The target is a DUF4325 domain-containing protein from Burkholderiales, possibly a single domain of a larger chain. Its site combines helices, a loop and a nearby strand, with hydrophobic side chains lying among charged ones.

Target sequence: MVNIHIKDLVPSASSYADGEVIFKLISEKVAAGEDVVVSFKEIPATPSAFINSAFVRLLEVTSIQNIQQHLKIVDSTKFINDLIKSRLLFASTRH

Starting nanobody (VHH): EVQLVESGGGLVQAGGSLRLSCVASGITKLSTFAAWYRQPPGNERDWVATIIRRVTANADSVKGRFTVSRDNAKNTLYLQMNSLEPEDTATYYCWDTIKRIWGQGTLVTVSS

Computed backbone of the complex, before any changes:
């Protein structure tokens, strides 16, 4: 099990580049079925650009089922949780 | 007060190599969570590579060409840059992710 705190890894949770850091740190582990916990502690808001590059991009390397089973988001607001879920669902159903 | 100091930048021909270094000044050590960013002329600062203790991650644009490493005895962060291309021209910055401080930057210019 891997635990990361976004605030400890990137200057802010606000850009595509910030999300790319998170993606590169978690993507192989989630794809391999390792449990990964990502904390939004001290991050009250984040734009969709960050969400897309960090989490939605996981669909490039693994299935939505594997993401749902092995990626856990904690310390996040309901708005952030809903944004992540809606962006992942939308992306996973697109051909 | 802690400052990060980058060195090793300069002018190099395409295909060449450079090794950048980053050290912390003062009595504190560079954190074991650290990163390299770069800012090409006229553009935003982009992520290059991150090291977390012994684990590393790189941006796609530098995959296979750049390697981040840390010498714990010297408290120094390195970026080995191989197969340099003109698009690698930028000011390179060291970032301490725990202390949340930037270095002043070192310019790398890659000529064709």
């Amino acid at each position: 099990m891997v635990n990361i705190h976004i605030k400890d890894l990137v200057p802010s949770a606000s850009s595509y580049a910030d999300g790319e850091v998170i993606f590169k740190l978690i993507s192989e582990k989630v794809a391999a079925g390792e449990d990964v916990v990502v904390s939004f502690k001290e991050i009250p808001a984040t734009p969709s650009a960050f969400i897309n590059s960090a989490f939605v991009r996981l669909l490039e390397v693994t299935s939505i089922q594997n993401i749902q089973q092995h990626l856990k988001i904690v310390d996040s607001t309901k708005f952030i949780n809903d944004l992540i879920k809606s962006r992942l669902l939308f992306a996973s159903t697109r051909h | 007060e802690v400052q990060l100091v980058e060195s090793g930048g300069g002018l190099v021909q395409a295909g060449g190599s450079l090794r950048l270094s980053c050290v912390a000044s003062g009595i504190t050590k560079l954190s074991t969570f650290a990163a390299w960013y770069r800012q090409p002329p006229g553009n935003e600062r982009d992520w290059v590579a991150t090291i977390i203790r012994r684990v590393t991650a790189n941006a796609d644009s530098v995959k296979g060409r750049f390697t981040v490493s840390r010498d714990n005895a010297k408290n120094t962060l390195y970026l080995q840059m191989n197969s340099l291309e003109p698009e690698d021209t930028a000011t390179y910055y060291c970032w301490d992710t725990i202390k949340r401080i930037w270095g002043q930057g070192t310019l790398v210019t890659v000529s064709s």

Numbering runs sequentially along each chain and follows no antibody scheme. All structures are computed, and each edit's effect is inferred from the modelled interface rather than measured.

At the start, the binder's CDR3 meets target K7 through P11, while CDR2 rests against target L9, K24 and L25. Framework residues also take part, including binder D60, which forms salt bridges with target K24 and R57. Each step edits the baseline, the best design so far, and is compared with it.

What happens with N to T at position 58, in CDR2, and R to T at position 100, in CDR3?

Predicted affinity falls, so the baseline stays. Binder N58 only grazes target K24, but R100 hydrogen-bonds to the backbone of target K7, V10 and P11. Threonine probably lacks the reach to replace arginine, although the edits are not separated and the variant cannot be placed reliably.

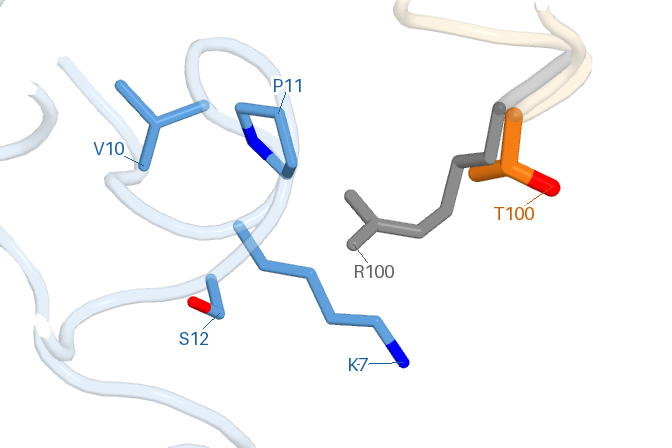
R to T at position 100, overlaid on the earlier pose, with the old side chain gray, the new one orange and target K7, V10, P11 and S12 blue. Only one of the repeated predictions is pictured each time, with dashes for its possible hydrogen bonds; the text counts only contacts that most of the models share.

How does the binder fare with A to R at position 59, in CDR2, and W to I at position 95, in CDR3?

It is predicted to bind more weakly, and both edits are dropped. Binder A59 hardly meets target E20, whereas W95 lies against target P11. Aromatic faces pack well on proline, so losing tryptophan may matter, but the new arrangement is uncertain and either edit could be responsible.

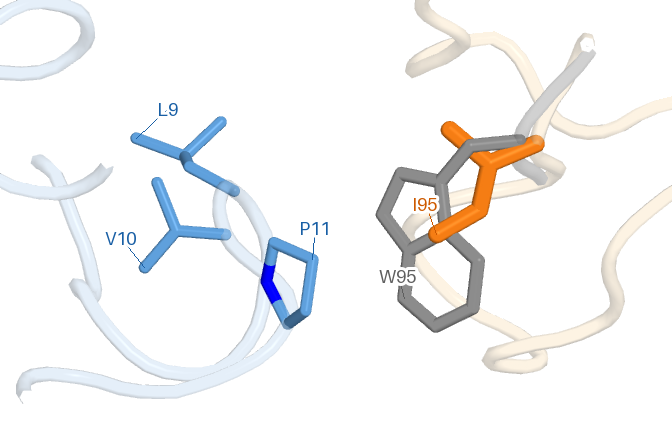
W to I at position 95, overlaid on the earlier pose beside target L9, V10 and P11.

What follows from I to T at position 98 and R to S at position 100, both in CDR3?

The pair is predicted to destabilize the complex and is discarded. Binder I98 rests on target D8, next to the backbone that R100 holds. Smaller side chains plausibly give up both packing and hydrogen bonds, though no dependable pose confirms this.

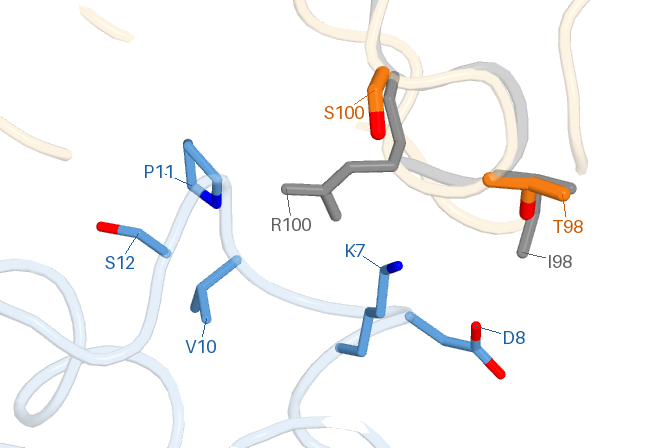
I to T at position 98 and R to S at position 100, overlaid on the earlier pose near target K7, D8 and P11.

What does T to Y at position 97, in CDR3, do?

It is predicted to impair binding, so threonine stays. Binder T97 hydrogen-bonds to the backbone of target D8 and sits against L9. The variant's placement is unclear, but tyrosine carries its hydroxyl much farther out, probably too far for that bond.

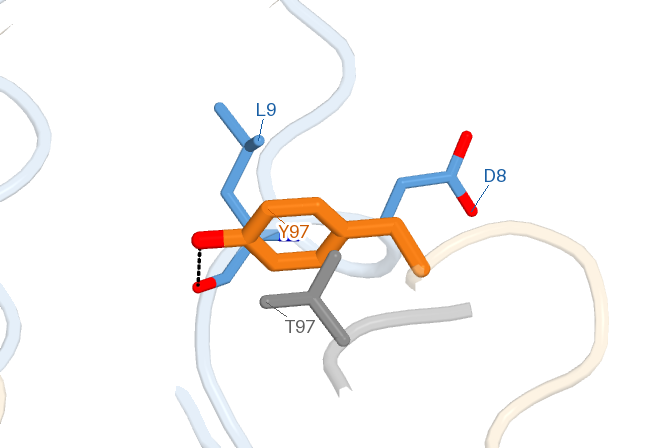
T to Y at position 97, beside target D8 and L9.

What about A to V at position 57, in CDR2?

Predicted affinity rises, and V57 enters the baseline. Both alanine and valine contact target K24 and L25. With the partners unchanged, the likely gain is fuller hydrophobic packing against the leucine and the hydrocarbon stem of the lysine.

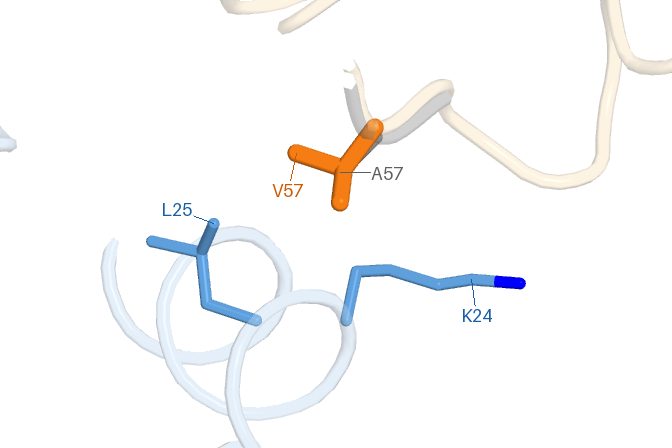
A to V at position 57, beside target K24 and L25.

How does V to G at position 57 compare?

This variant is expected to be a far weaker binder, so valine remains. Glycine has no side chain to lay against target K24 and L25, and it may also loosen CDR2. No reliable pose emerges, but the order of valine, alanine and glycine fits a need for nonpolar bulk.

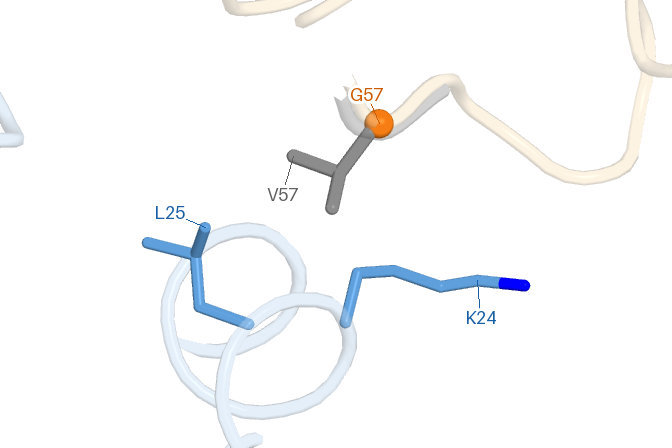
V to G at position 57, overlaid on the earlier pose beside target K24 and L25.

What comes of I to R at position 98 with R to F at position 100?

Predicted affinity falls sharply, and neither edit is kept. Phenylalanine cannot supply the side-chain hydrogen bonds of binder R100, and I98's packing on target D8 may also be lost. A neighbouring arginine apparently does not compensate, though its contacts are unresolved.

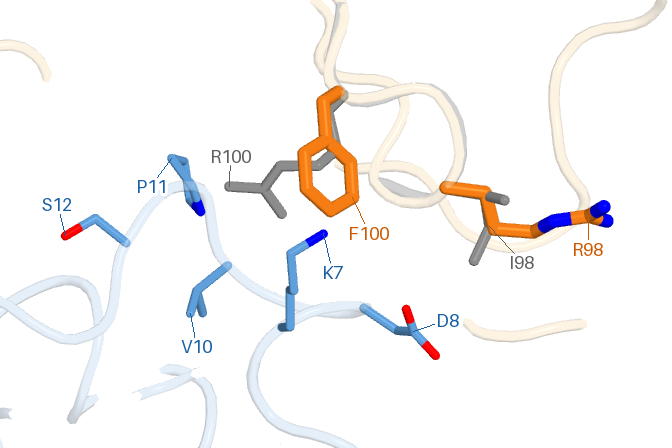
I to R at position 98 and R to F at position 100, overlaid on the earlier pose near target K7, D8 and P11.

What is the effect of A to L at position 59, in CDR2?

It is predicted to destabilize the complex greatly, so alanine stays. Binder A59 has no consistent target contact in this baseline, and the variant has no trustworthy pose, so contacts do not explain the loss. Limited room is one possibility, consistent with the earlier pair that put arginine here.

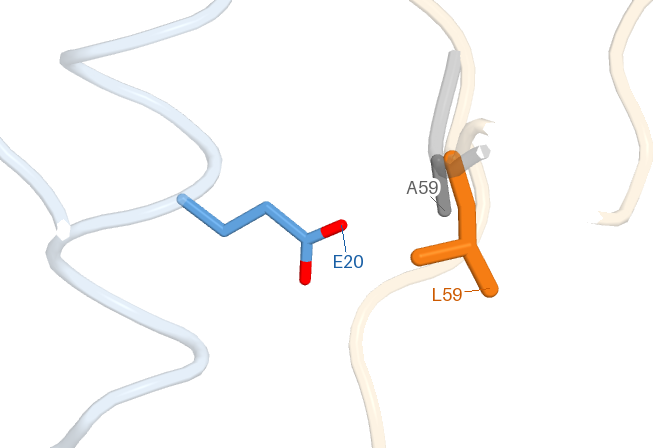
A to L at position 59, overlaid on the earlier pose near target E20.

What does R to S at position 100 do alone?

The variant is predicted to bind far more weakly and is set aside. This isolates binder R100, which is favored despite sitting near the positive charge of target K7. Serine's contacts are uncertain, but it is presumably too short to span the target backbone at K7, V10 and P11.

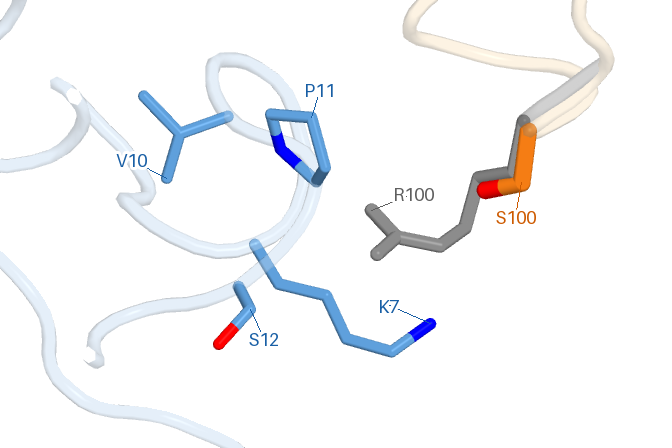
R to S at position 100, overlaid on the earlier pose beside target K7, V10, P11 and S12.

How does the design respond to T to R at position 97?

The edit is predicted to impair binding severely, leaving the baseline as it is. Arginine might seem suited to acidic target D8, but binder T97 bonds to that residue's backbone while touching L9. A long side chain probably fits this close approach poorly, though the variant cannot be positioned with confidence.

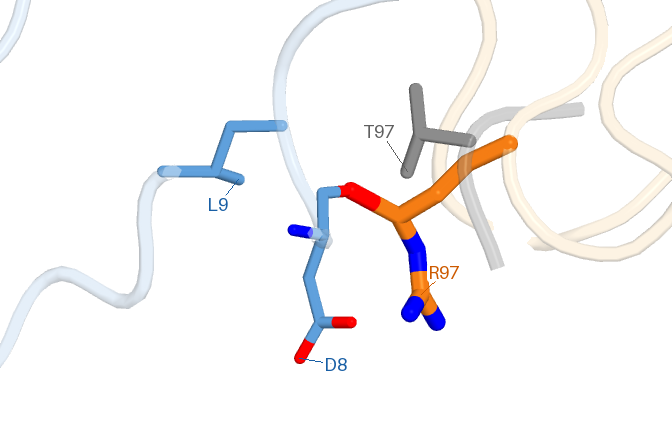
T to R at position 97, beside target D8 and L9.

What about R to Y at position 100?

Predicted affinity falls steeply, and arginine is retained. Tyrosine is large and can donate a hydrogen bond, yet it yields no convincing pose. Its rigid ring and lone hydroxyl seem unable to copy the way arginine's flexible chain and guanidinium group engage target K7, V10 and P11.

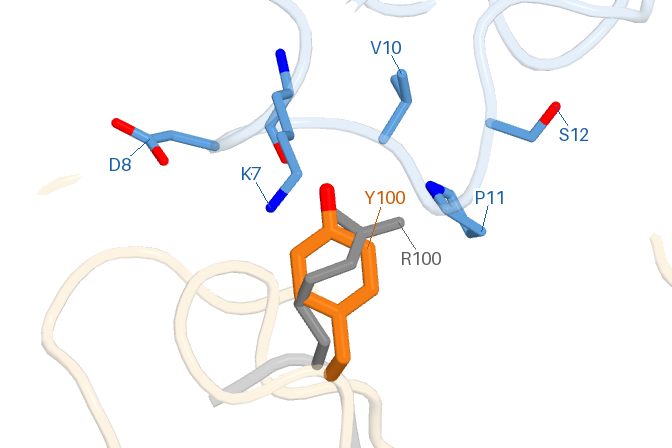
R to Y at position 100, overlaid on the earlier pose beside target K7, D8, V10, P11 and S12.

What does T to Y at position 97 do with binder V57 in place?

The result is expected to be a much weaker binder and is dropped. Its geometry is again uncertain. Valine in CDR2 apparently cannot make up for disturbing binder T97's fit against target D8 and L9.

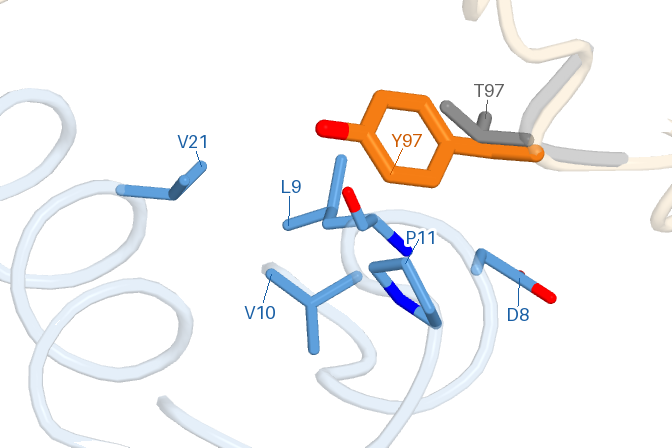
T to Y at position 97, overlaid on the earlier pose near target D8, L9, V10, P11 and V21.

What happens with F to M at position 33, in CDR1?

Predicted affinity is about unchanged, and the baseline keeps phenylalanine. Binder F33 leans on target L9, whereas methionine just brushes D8. Binder I52 also loses its contact with target L9, and T97 its hydrogen bond to D8. That bond alone therefore seems insufficient to explain the preference for threonine at position 97, where size may matter more.

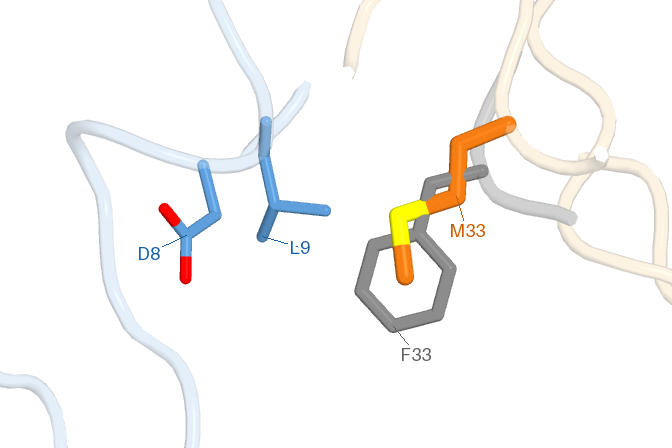
F to M at position 33, beside target D8 and L9.

What follows from V to Q at position 55, in CDR2?

The design is predicted to bind far more tightly and becomes the baseline. Valine has no persistent target contact, while glutamine lightly touches target L25 and K29. The backbone of binder D60 also gains a hydrogen bond to target E20. A longer, polar side chain may suit this edge of the site, but these modest changes do not fully explain so large a gain.

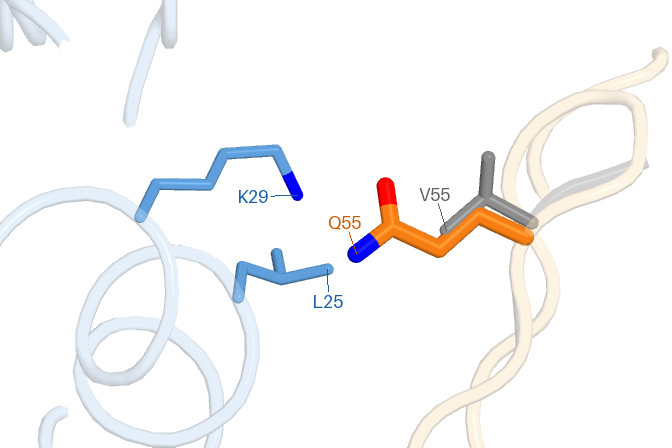
V to Q at position 55, beside target L25 and K29.

How does N to Y at position 58, in CDR2, fare?

Predicted affinity holds roughly level, so asparagine stays. Either residue only skims target K24. The backbone bond from binder D60 to target E20 disappears at little apparent cost, suggesting that it is not the main source of the previous gain.

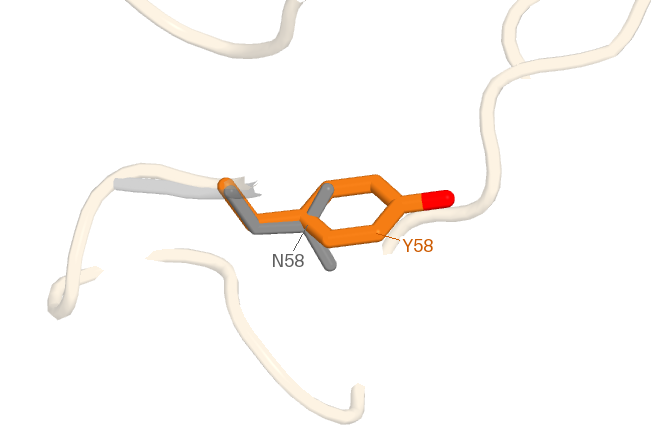
N to Y at position 58, with no target residue near enough to draw.

What comes of F to A at position 33, in CDR1, with I to R at position 52, in CDR2?

Together they are predicted to stabilize the complex, and both are kept. Binder F33's packing on target D8 and L9 dwindles to a light touch with alanine. Where binder I52 contacts target L9 and L25, arginine lies along I4 and L9 and hydrogen-bonds to the backbone of N3 in the strand.

Elsewhere, binder Q55 now packs against target L25 and bonds to its backbone, and the backbone of binder N58 bonds to target K24, while binder W102 loses its packing on target P11. Alanine may make room for arginine, but neither edit can be credited alone.

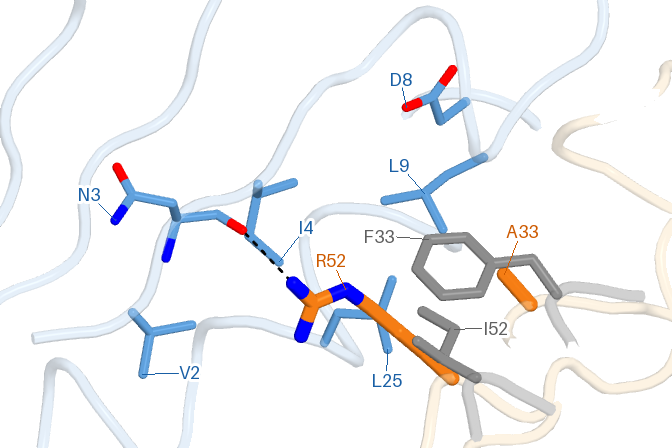
F to A at position 33 and I to R at position 52, beside target V2, N3, I4, D8, L9 and L25.

The best design overall carries A33, R52, Q55 and V57, and is predicted to bind far more tightly than the starting nanobody.

Final sequence: EVQLVESGGGLVQAGGSLRLSCVASGITKLSTAAAWYRQPPGNERDWVATIRRRQTVNADSVKGRFTVSRDNAKNTLYLQMNSLEPEDTATYYCWDTIKRIWGQGTLVTVSS

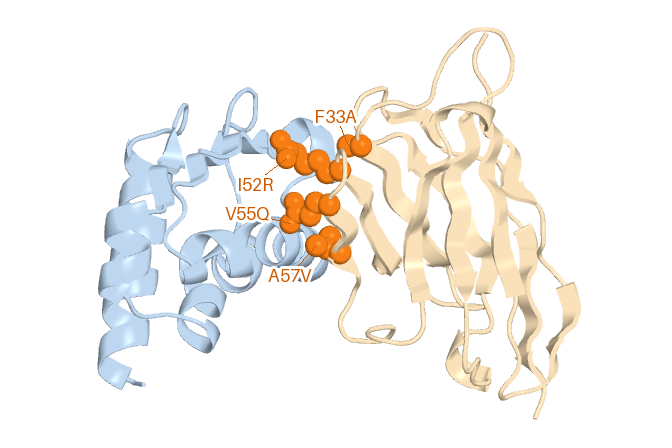
The whole final complex, with the target pale blue, the binder pale orange and side chains that differ from the start as orange spheres.

Against this target, the predictions favor a binder that hydrogen-bonds to accessible backbone while covering the hydrophobic side chains beside it. In CDR3, that means arginine at position 100 for the backbone of target K7, V10 and P11, and compact threonine at 97 against target D8 and L9. In CDR2, it means a small, branched hydrophobic residue at 57 against target K24 and L25, and polar glutamine at 55 near L25. Arginine at 52, paired with alanine at 33, extends the interface to the target's strand.

The modelled interface also retains binder Y37 and W95 on target P11, binder I98 on target D8, binder W47 on target E20, V21 and K24, and binder D60 paired with target K24 and R57, although none of these is edited alone. The predictions disfavor small polar or aromatic replacements at binder position 100, bulky residues at 97, glycine at 57 and leucine at 59.